Biochemist: The target is an AlpA family phage regulatory protein from Alphaproteobacteria, possibly just one domain of it, and the binder is a 73-residue minibinder.

Target sequence: MTCRIPETESTKKTKPDPAALFLTDYQVGARYGTNRSTIWRWLKNDPSFPRPLSLSSGCSRWRIAELEAWEHQKAA

Starting binder sequence: SPAAKARGLRLLRFIRQMLIDDIANLRREIAAKKAALKSKKIRKALAQDERDLRDDLRNLRGQKRAIRELENA

Here is the predicted structure of the unmutated complex.
């Protein structure tokens, strides 16, 4: 089953692809040097860890801006 | 810059601690599941937890290496 990021606006040549602003669980794992199952355990166990957008059943994405905000808070 | 390096180190150390906590939790779950080896569902969950523990231990070693490398940069 293909999971797609909803498109709110067509990508223009001067704008970043909106899909580049979201990460899969696998990509979030890679960002922090771990695997996706660890990301889901962090989500369950740490209320401060960013919640994903649930686009459909089995299709979850994290907004990079929220991951960056969380990182800044924890690295303060 | 020194400030950026310091922020990077604080983040990496925080992530290291999250992995350490996850490893401790996985070890508790594995012990509990071994004590209750009664069903196929529990055996499958145990096998998954054991795989996850191996992955976390590997990633913890990688995180420790990343911290050392940044400290020496």
């Amino acid at each position: 089953m293909t999971c797609r990021i909803p498109e709110t606006e067509s990508t223009k040549k001067t704008k970043p692809d909106p899909a580049a602003l979201f990460l899969t669980d696998y990509q979030v794992g890679a960002r922090y040097g771990t695997n996706r199952s660890t990301i889901w355990r962090w989500l369950k166990n740490d209320p401060s860890f960013p919640r994903p957008l649930s686009l459909s059943s089995g299709c979850s994405r994290w907004r990079i801006a929220e991951l960056e905000a969380w990182e800044h808070q924890k690295a303060a | 810059s020194p400030a950026a390096k310091a922020r990077g180190l604080r983040l990496l150390r925080f992530i290291r601690q999250m992995l350490i906590d996850d490893i401790a939790n996985l070890r508790r779950e594995i012990a509990a599941k071994k004590a209750a080896l009664k069903s196929k569902k529990i055996r499958k969950a145990l096998a998954q937890d054991e795989r996850d523990l191996r992955d976390d231990l590997r990633n913890l070693r990688g995180q420790k290496r990343a911290i050392r490398e940044l400290e020496n940069a």

What does the site look like?

Structural biologist: The target offers an aromatic patch of Y32, W42 and W70, bordered by E71, K74 and A75, which the binder's first helix covers. The second helix meets a polar stretch from target G33 to T38, and both helices reach target R41. All structures and outcomes here are computed, and none has been measured.

Biochemist: What happens with L11D and I15V, in the first helix?

Structural biologist: Predicted affinity is far lower. Binder L11 originally lies against target E71, and I15 against the aromatic patch, but the variant cannot be placed reliably. Aspartate may repel E71 while valine covers the rings less well.

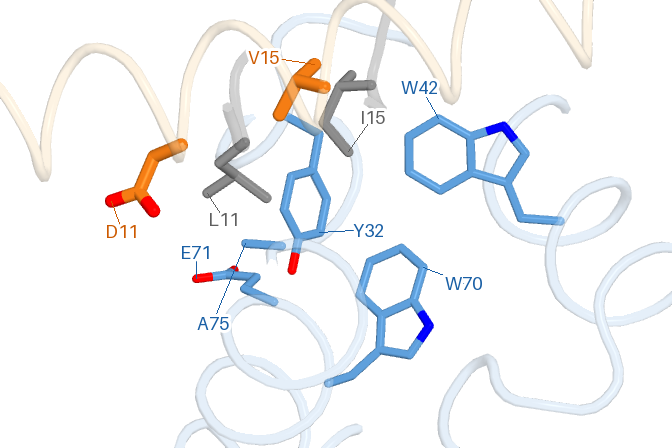
Binder L11D and I15V with target Y32, W42, W70 and E71, showing old side chains in gray, new ones in orange and target residues in blue. These views use one predicted model apiece and draw its polar contacts as dashes; the discussion ignores those that don't recur across predictions.

Biochemist: And I15V with R7A and D55F?

Structural biologist: The modelled interaction gets weaker. Valine only grazes target Y32 and W42 and no longer reaches W70, while phenylalanine loses the aspartate's hydrogen bond to target N35. Either loss could matter; binder position 7 stays peripheral.

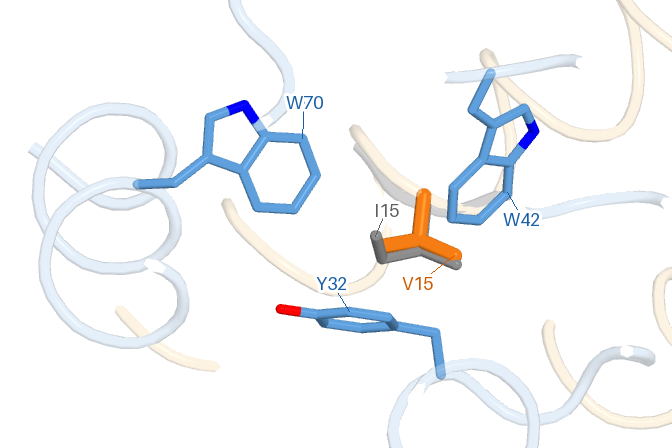
Binder I15V with target Y32, W42 and W70.

Biochemist: How about L11F, D22N and Q63H?

Structural biologist: Predicted affinity is about the same, so the starting sequence remains the working design. Binder F11 adds packing against target Y32, W70 and K74, and H63 hydrogen-bonds to Y32's backbone. Target R41 trades salt bridges with binder positions 22 and 52 for E29 and D49. Gains and losses may cancel.

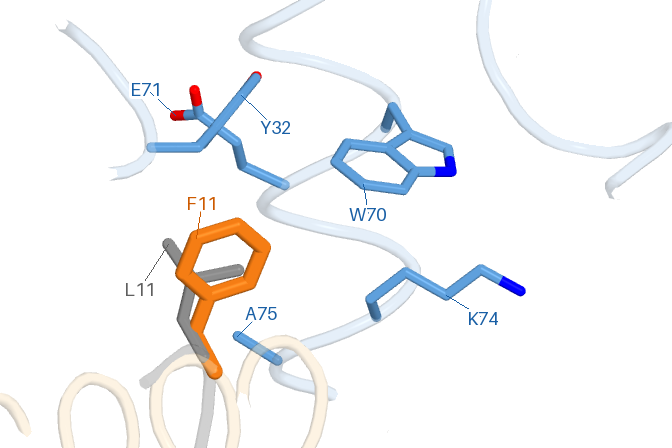
Binder L11F with target Y32, W70, E71 and K74.

Biochemist: What do L26Y and D56E do?

Structural biologist: They lower predicted affinity. The tyrosine hydrogen-bonds to target T38 and the glutamate to target T34, but binder positions 22 and 56 lose their salt bridges to target R41. The new hydrogen bonds apparently cannot replace that charge pairing.

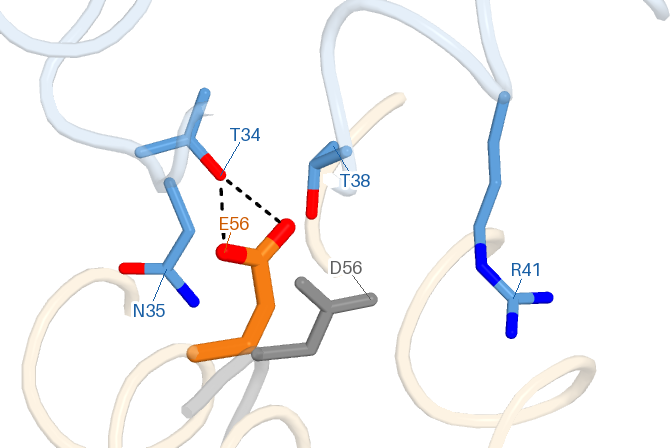
Binder D56E with target T34, N35, T38 and R41.

Biochemist: What about R10G, L11R and D55L?

Structural biologist: The modelled interaction gets much weaker, with no dependable binding geometry. Glycine removes the side chain that hydrogen-bonds to target A75's backbone and may loosen the helix. Arginine puts charge at a packing position, and leucine cannot hydrogen-bond to target N35. Any of these could contribute.

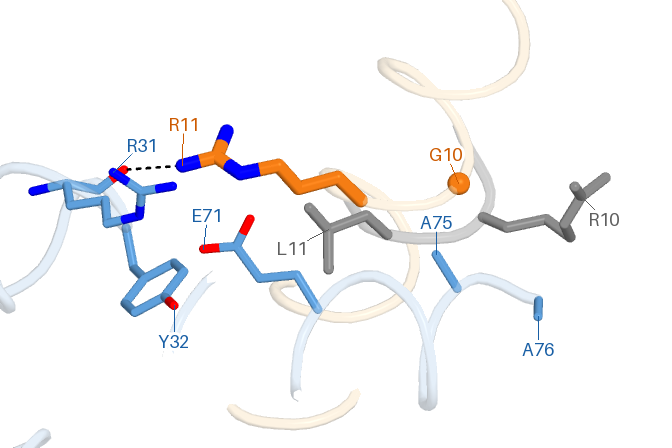
Binder R10G and L11R with target Y32, E71 and A75.

Biochemist: And M18I with N59D?

Structural biologist: Predicted affinity is far lower, and the binder's placement is uncertain. In the working design, M18 rests against target W42, D46 and W70, while N59 hydrogen-bonds to target T34. Branched isoleucine may fit less readily than flexible methionine, and aspartate lacks the amide's hydrogen-bond donor.

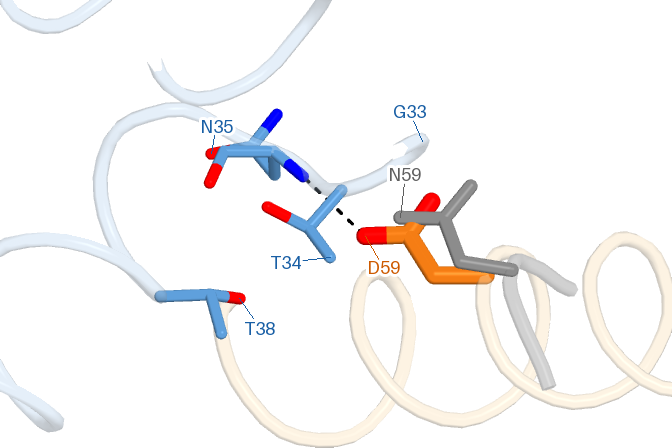
Binder N59D with target G33, T34, N35 and T38.

Biochemist: What if I15V comes with D22S?

Structural biologist: That weakens the modelled interaction. Valine keeps target Y32 and W42 but loses W70, and serine offers target R41 a hydrogen bond in place of a salt bridge. Reduced nonpolar coverage and lost charge are both plausible causes.

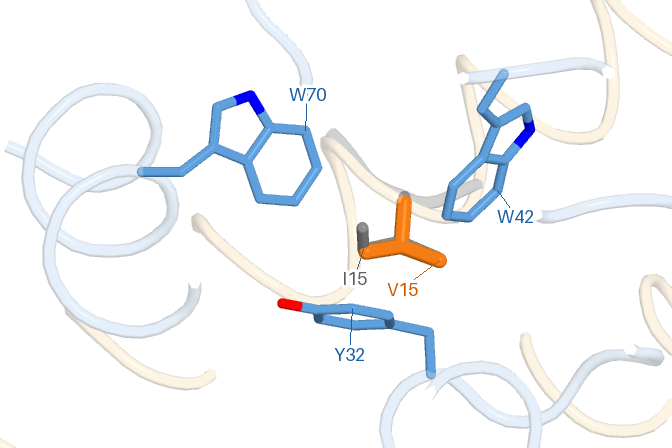
Binder I15V beside target Y32, W42 and W70.

Biochemist: How do F14V and Q63N fare?

Structural biologist: Predicted affinity is higher, and this variant becomes the working design. Valine keeps target K74 but gives up W70, and binder N63 loses the glutamine's glancing contact with target Y32. Binder M18 also leaves target D46. These losses do not explain the gain.

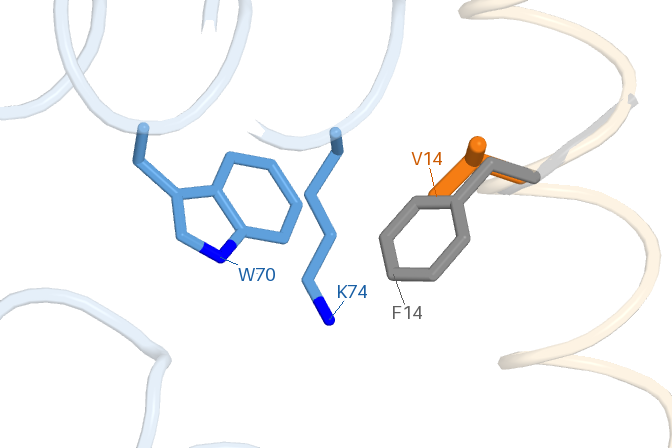
Binder F14V with target W70 and K74.

Biochemist: From there, what about L19Q and N59L?

Structural biologist: The modelled interaction gets much weaker. Glutamine only brushes target W42, where leucine sat snugly, and binder position 59 loses the working design's hydrogen bonds to target T34 and N35. Binder L26 and D52 also stop packing against target R41. Each substitution seems to mismatch the polarity of its surroundings.

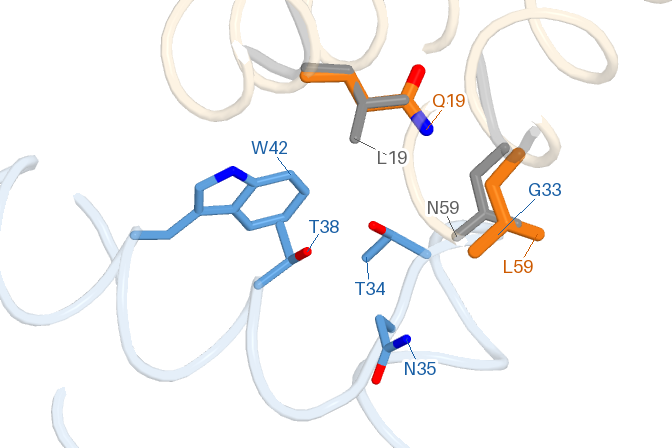
Binder L19Q and N59L with target G33, T34, N35 and W42.

Biochemist: And K33R with D55Q?

Structural biologist: Predicted affinity is lower. Binder position 33 makes no lasting target contact either way. Glutamine gains a hydrogen bond to target N35 while binder N59 loses its own, so the longer side chain may compete with its neighbour.

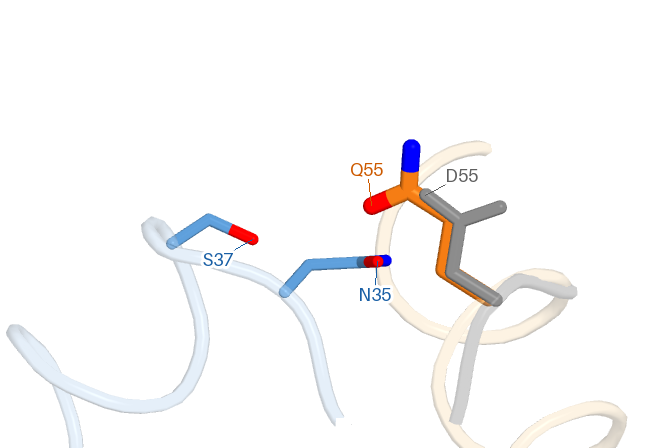
Binder D55Q with target N35 and S37.

Biochemist: What comes of L11N and V14Q?

Structural biologist: A much weaker modelled interaction, with no trustworthy arrangement of the complex. The replaced residues lie against target E71 and K74. Although charged at their tips, those side chains have nonpolar stems, which may prefer hydrocarbon neighbours to amides.

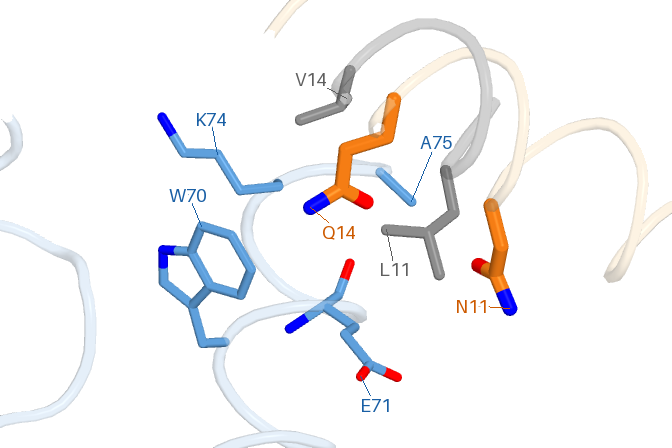
Binder L11N and V14Q with target W70, E71, K74 and A75.

Biochemist: What about A47R and K64E, in the second helix?

Structural biologist: The modelled interaction gets stronger, and both join the working design. Neither position touches the target consistently before or after, so contacts offer no explanation. An effect on the binder's own helices or charge distribution is possible.

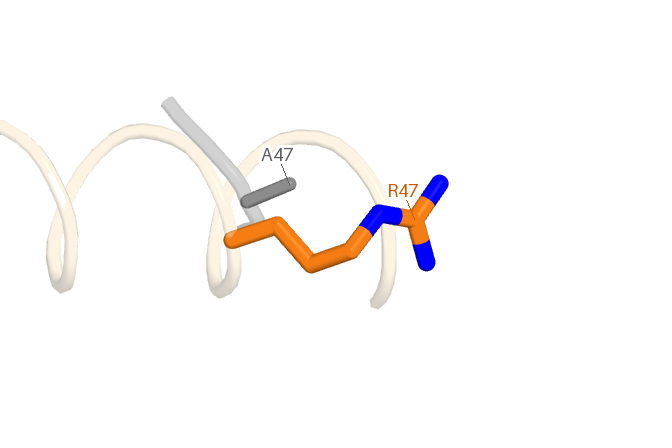
Binder A47R, with no target residue close enough to draw.

Biochemist: And Q48E with D55N?

Structural biologist: Predicted affinity is essentially unchanged, and neither is kept. Binder position 48 has no steady partner on the target, and asparagine sits against target N35 as the similarly sized aspartate does. Charge at binder position 55 appears dispensable.

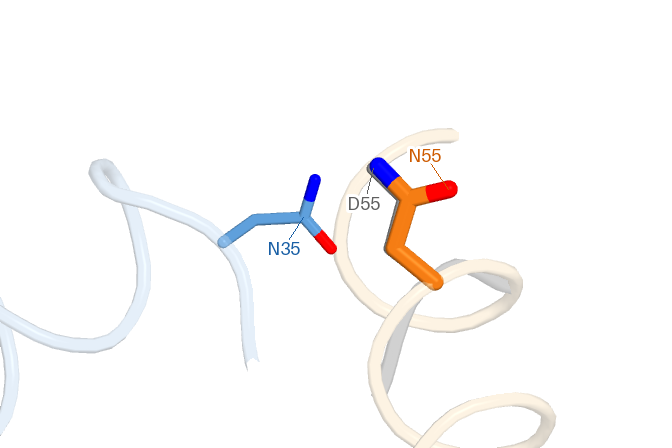
Binder D55N with target N35.

Biochemist: What do M18Y and D52Q do?

Structural biologist: They weaken the modelled interaction. Tyrosine adds hydrogen bonds to target D46, S48 and W70, and glutamine bonds to target S37 and T38. However, target R41 loses its salt bridges to binder positions 52 and 56, despite gaining binder E29. That disruption may outweigh the additions.

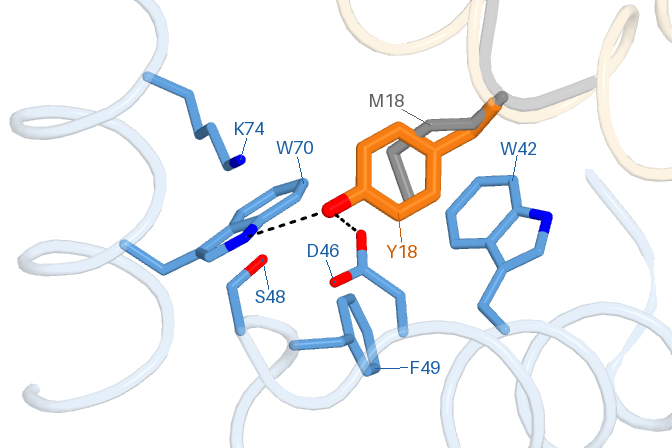
Binder M18Y with target W42, D46, S48 and W70.

Biochemist: How about L26F and D55L?

Structural biologist: Predicted affinity is far lower. The new side chains still meet target R41 and N35 respectively, but packing is lost between binder L19 and target W42, and between binder D52 and R41. The added bulk may shift neighbouring contacts.

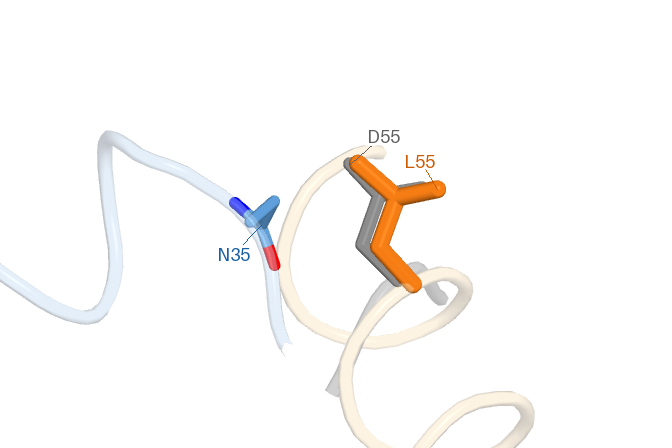
Binder D55L with target N35.

Biochemist: And R10Y, I15Y and L19Y together?

Structural biologist: The modelled interaction becomes much weaker, and no convincing docking emerges. Binder I15 and L19 normally fit against the aromatic patch, where tyrosines may be too large. The arginine that bonds to target A75 is also gone.

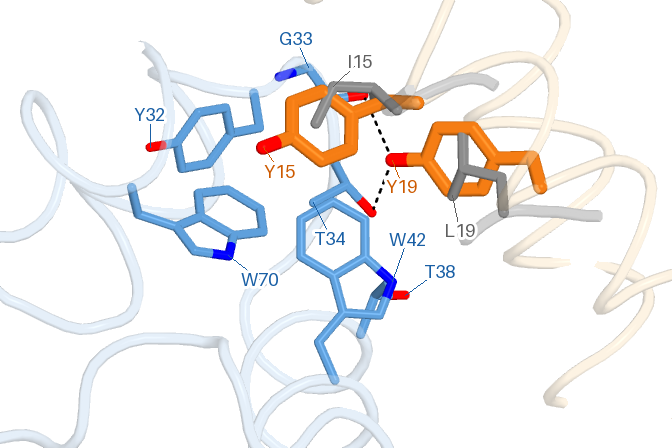
Binder I15Y and L19Y with target Y32, T34, W42 and W70.

Biochemist: What happens with R10L and L11S?

Structural biologist: Predicted affinity drops. Leucine loses the hydrogen bond to target A75's backbone, and serine scarcely reaches target E71. Binder N59 also loses its bond to target N35. Extra packing by binder V14 and M18 apparently fails to compensate.

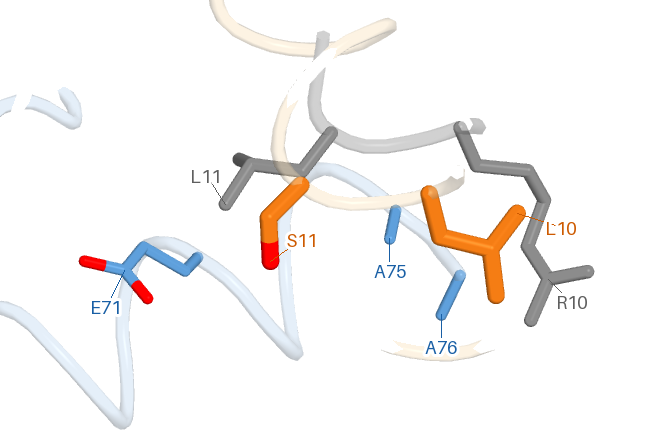
Binder R10L and L11S with target E71, A75 and A76.

Biochemist: And L11K with V14Y?

Structural biologist: The modelled interaction is weaker. Lysine forms a salt bridge with target E71 and tyrosine reaches target W70, so contacts alone do not account for it. An exposed salt bridge may not repay the cost of shedding water, or binder position 14 may prefer a smaller residue.

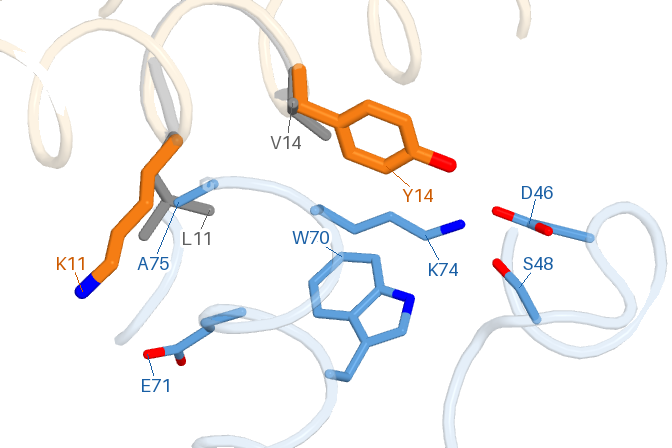
Binder L11K and V14Y with target W70, E71, K74 and A75.

Biochemist: What about L37A, D55N and N72R?

Structural biologist: Predicted affinity is higher, and all three enter the working design. Binder N55 keeps the contact with target N35, while binder positions 37, in the loop, and 72, in the second helix, make no persistent target contact. The gain is unexplained, and no single substitution can take the credit.

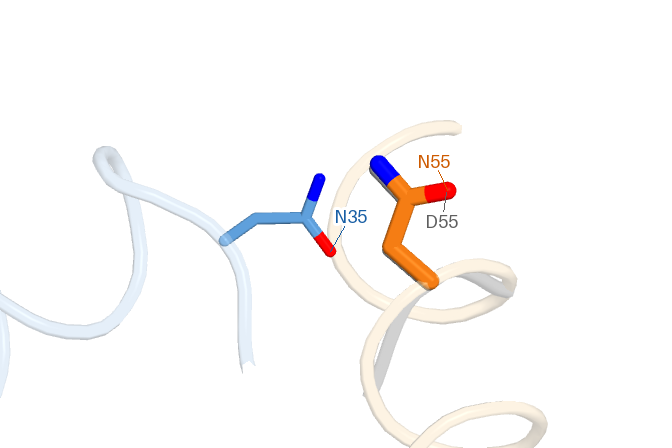
Binder D55N beside target N35.

Biochemist: Which design is best overall?

Structural biologist: That one, carrying F14V, L37A, A47R, D55N, Q63N, K64E and N72R. Its predicted affinity is far higher than the starting design's, and its interface is modelled with confidence.

Final binder sequence: SPAAKARGLRLLRVIRQMLIDDIANLRREIAAKKAAAKSKKIRKALRQDERDLRNDLRNLRGNERAIRELERA

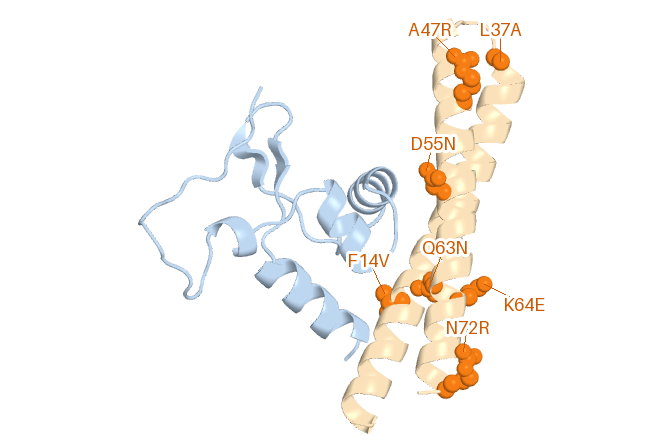
The whole final complex, with the target pale blue, the binder pale orange and side chains that differ from the start as orange spheres.

Biochemist: So what does this target want from a binder?

Structural biologist: The substitutions come in groups, so individual preferences are inferences. The predictions favor medium-sized nonpolar side chains on the first helix: I15, M18 and L19 over the aromatic patch around target W42, with L11 and V14 against target E71 and K74. Phenylalanine seems tolerated at binder position 11, and binder R10 supplies a hydrogen bond to target A75's backbone.

Around target R41, they favor the acidic binder residues D22, D52 and D56, with L26 alongside. The polar stretch suits short polar side chains, with binder N59 bonding to target T34 and N35, and asparagine or aspartate at binder position 55.

They disfavor variants with polar or charged residues at binder position 11, valine or tyrosine at 15, or larger side chains at 55, and those that trade salt bridges to target R41 for hydrogen bonds.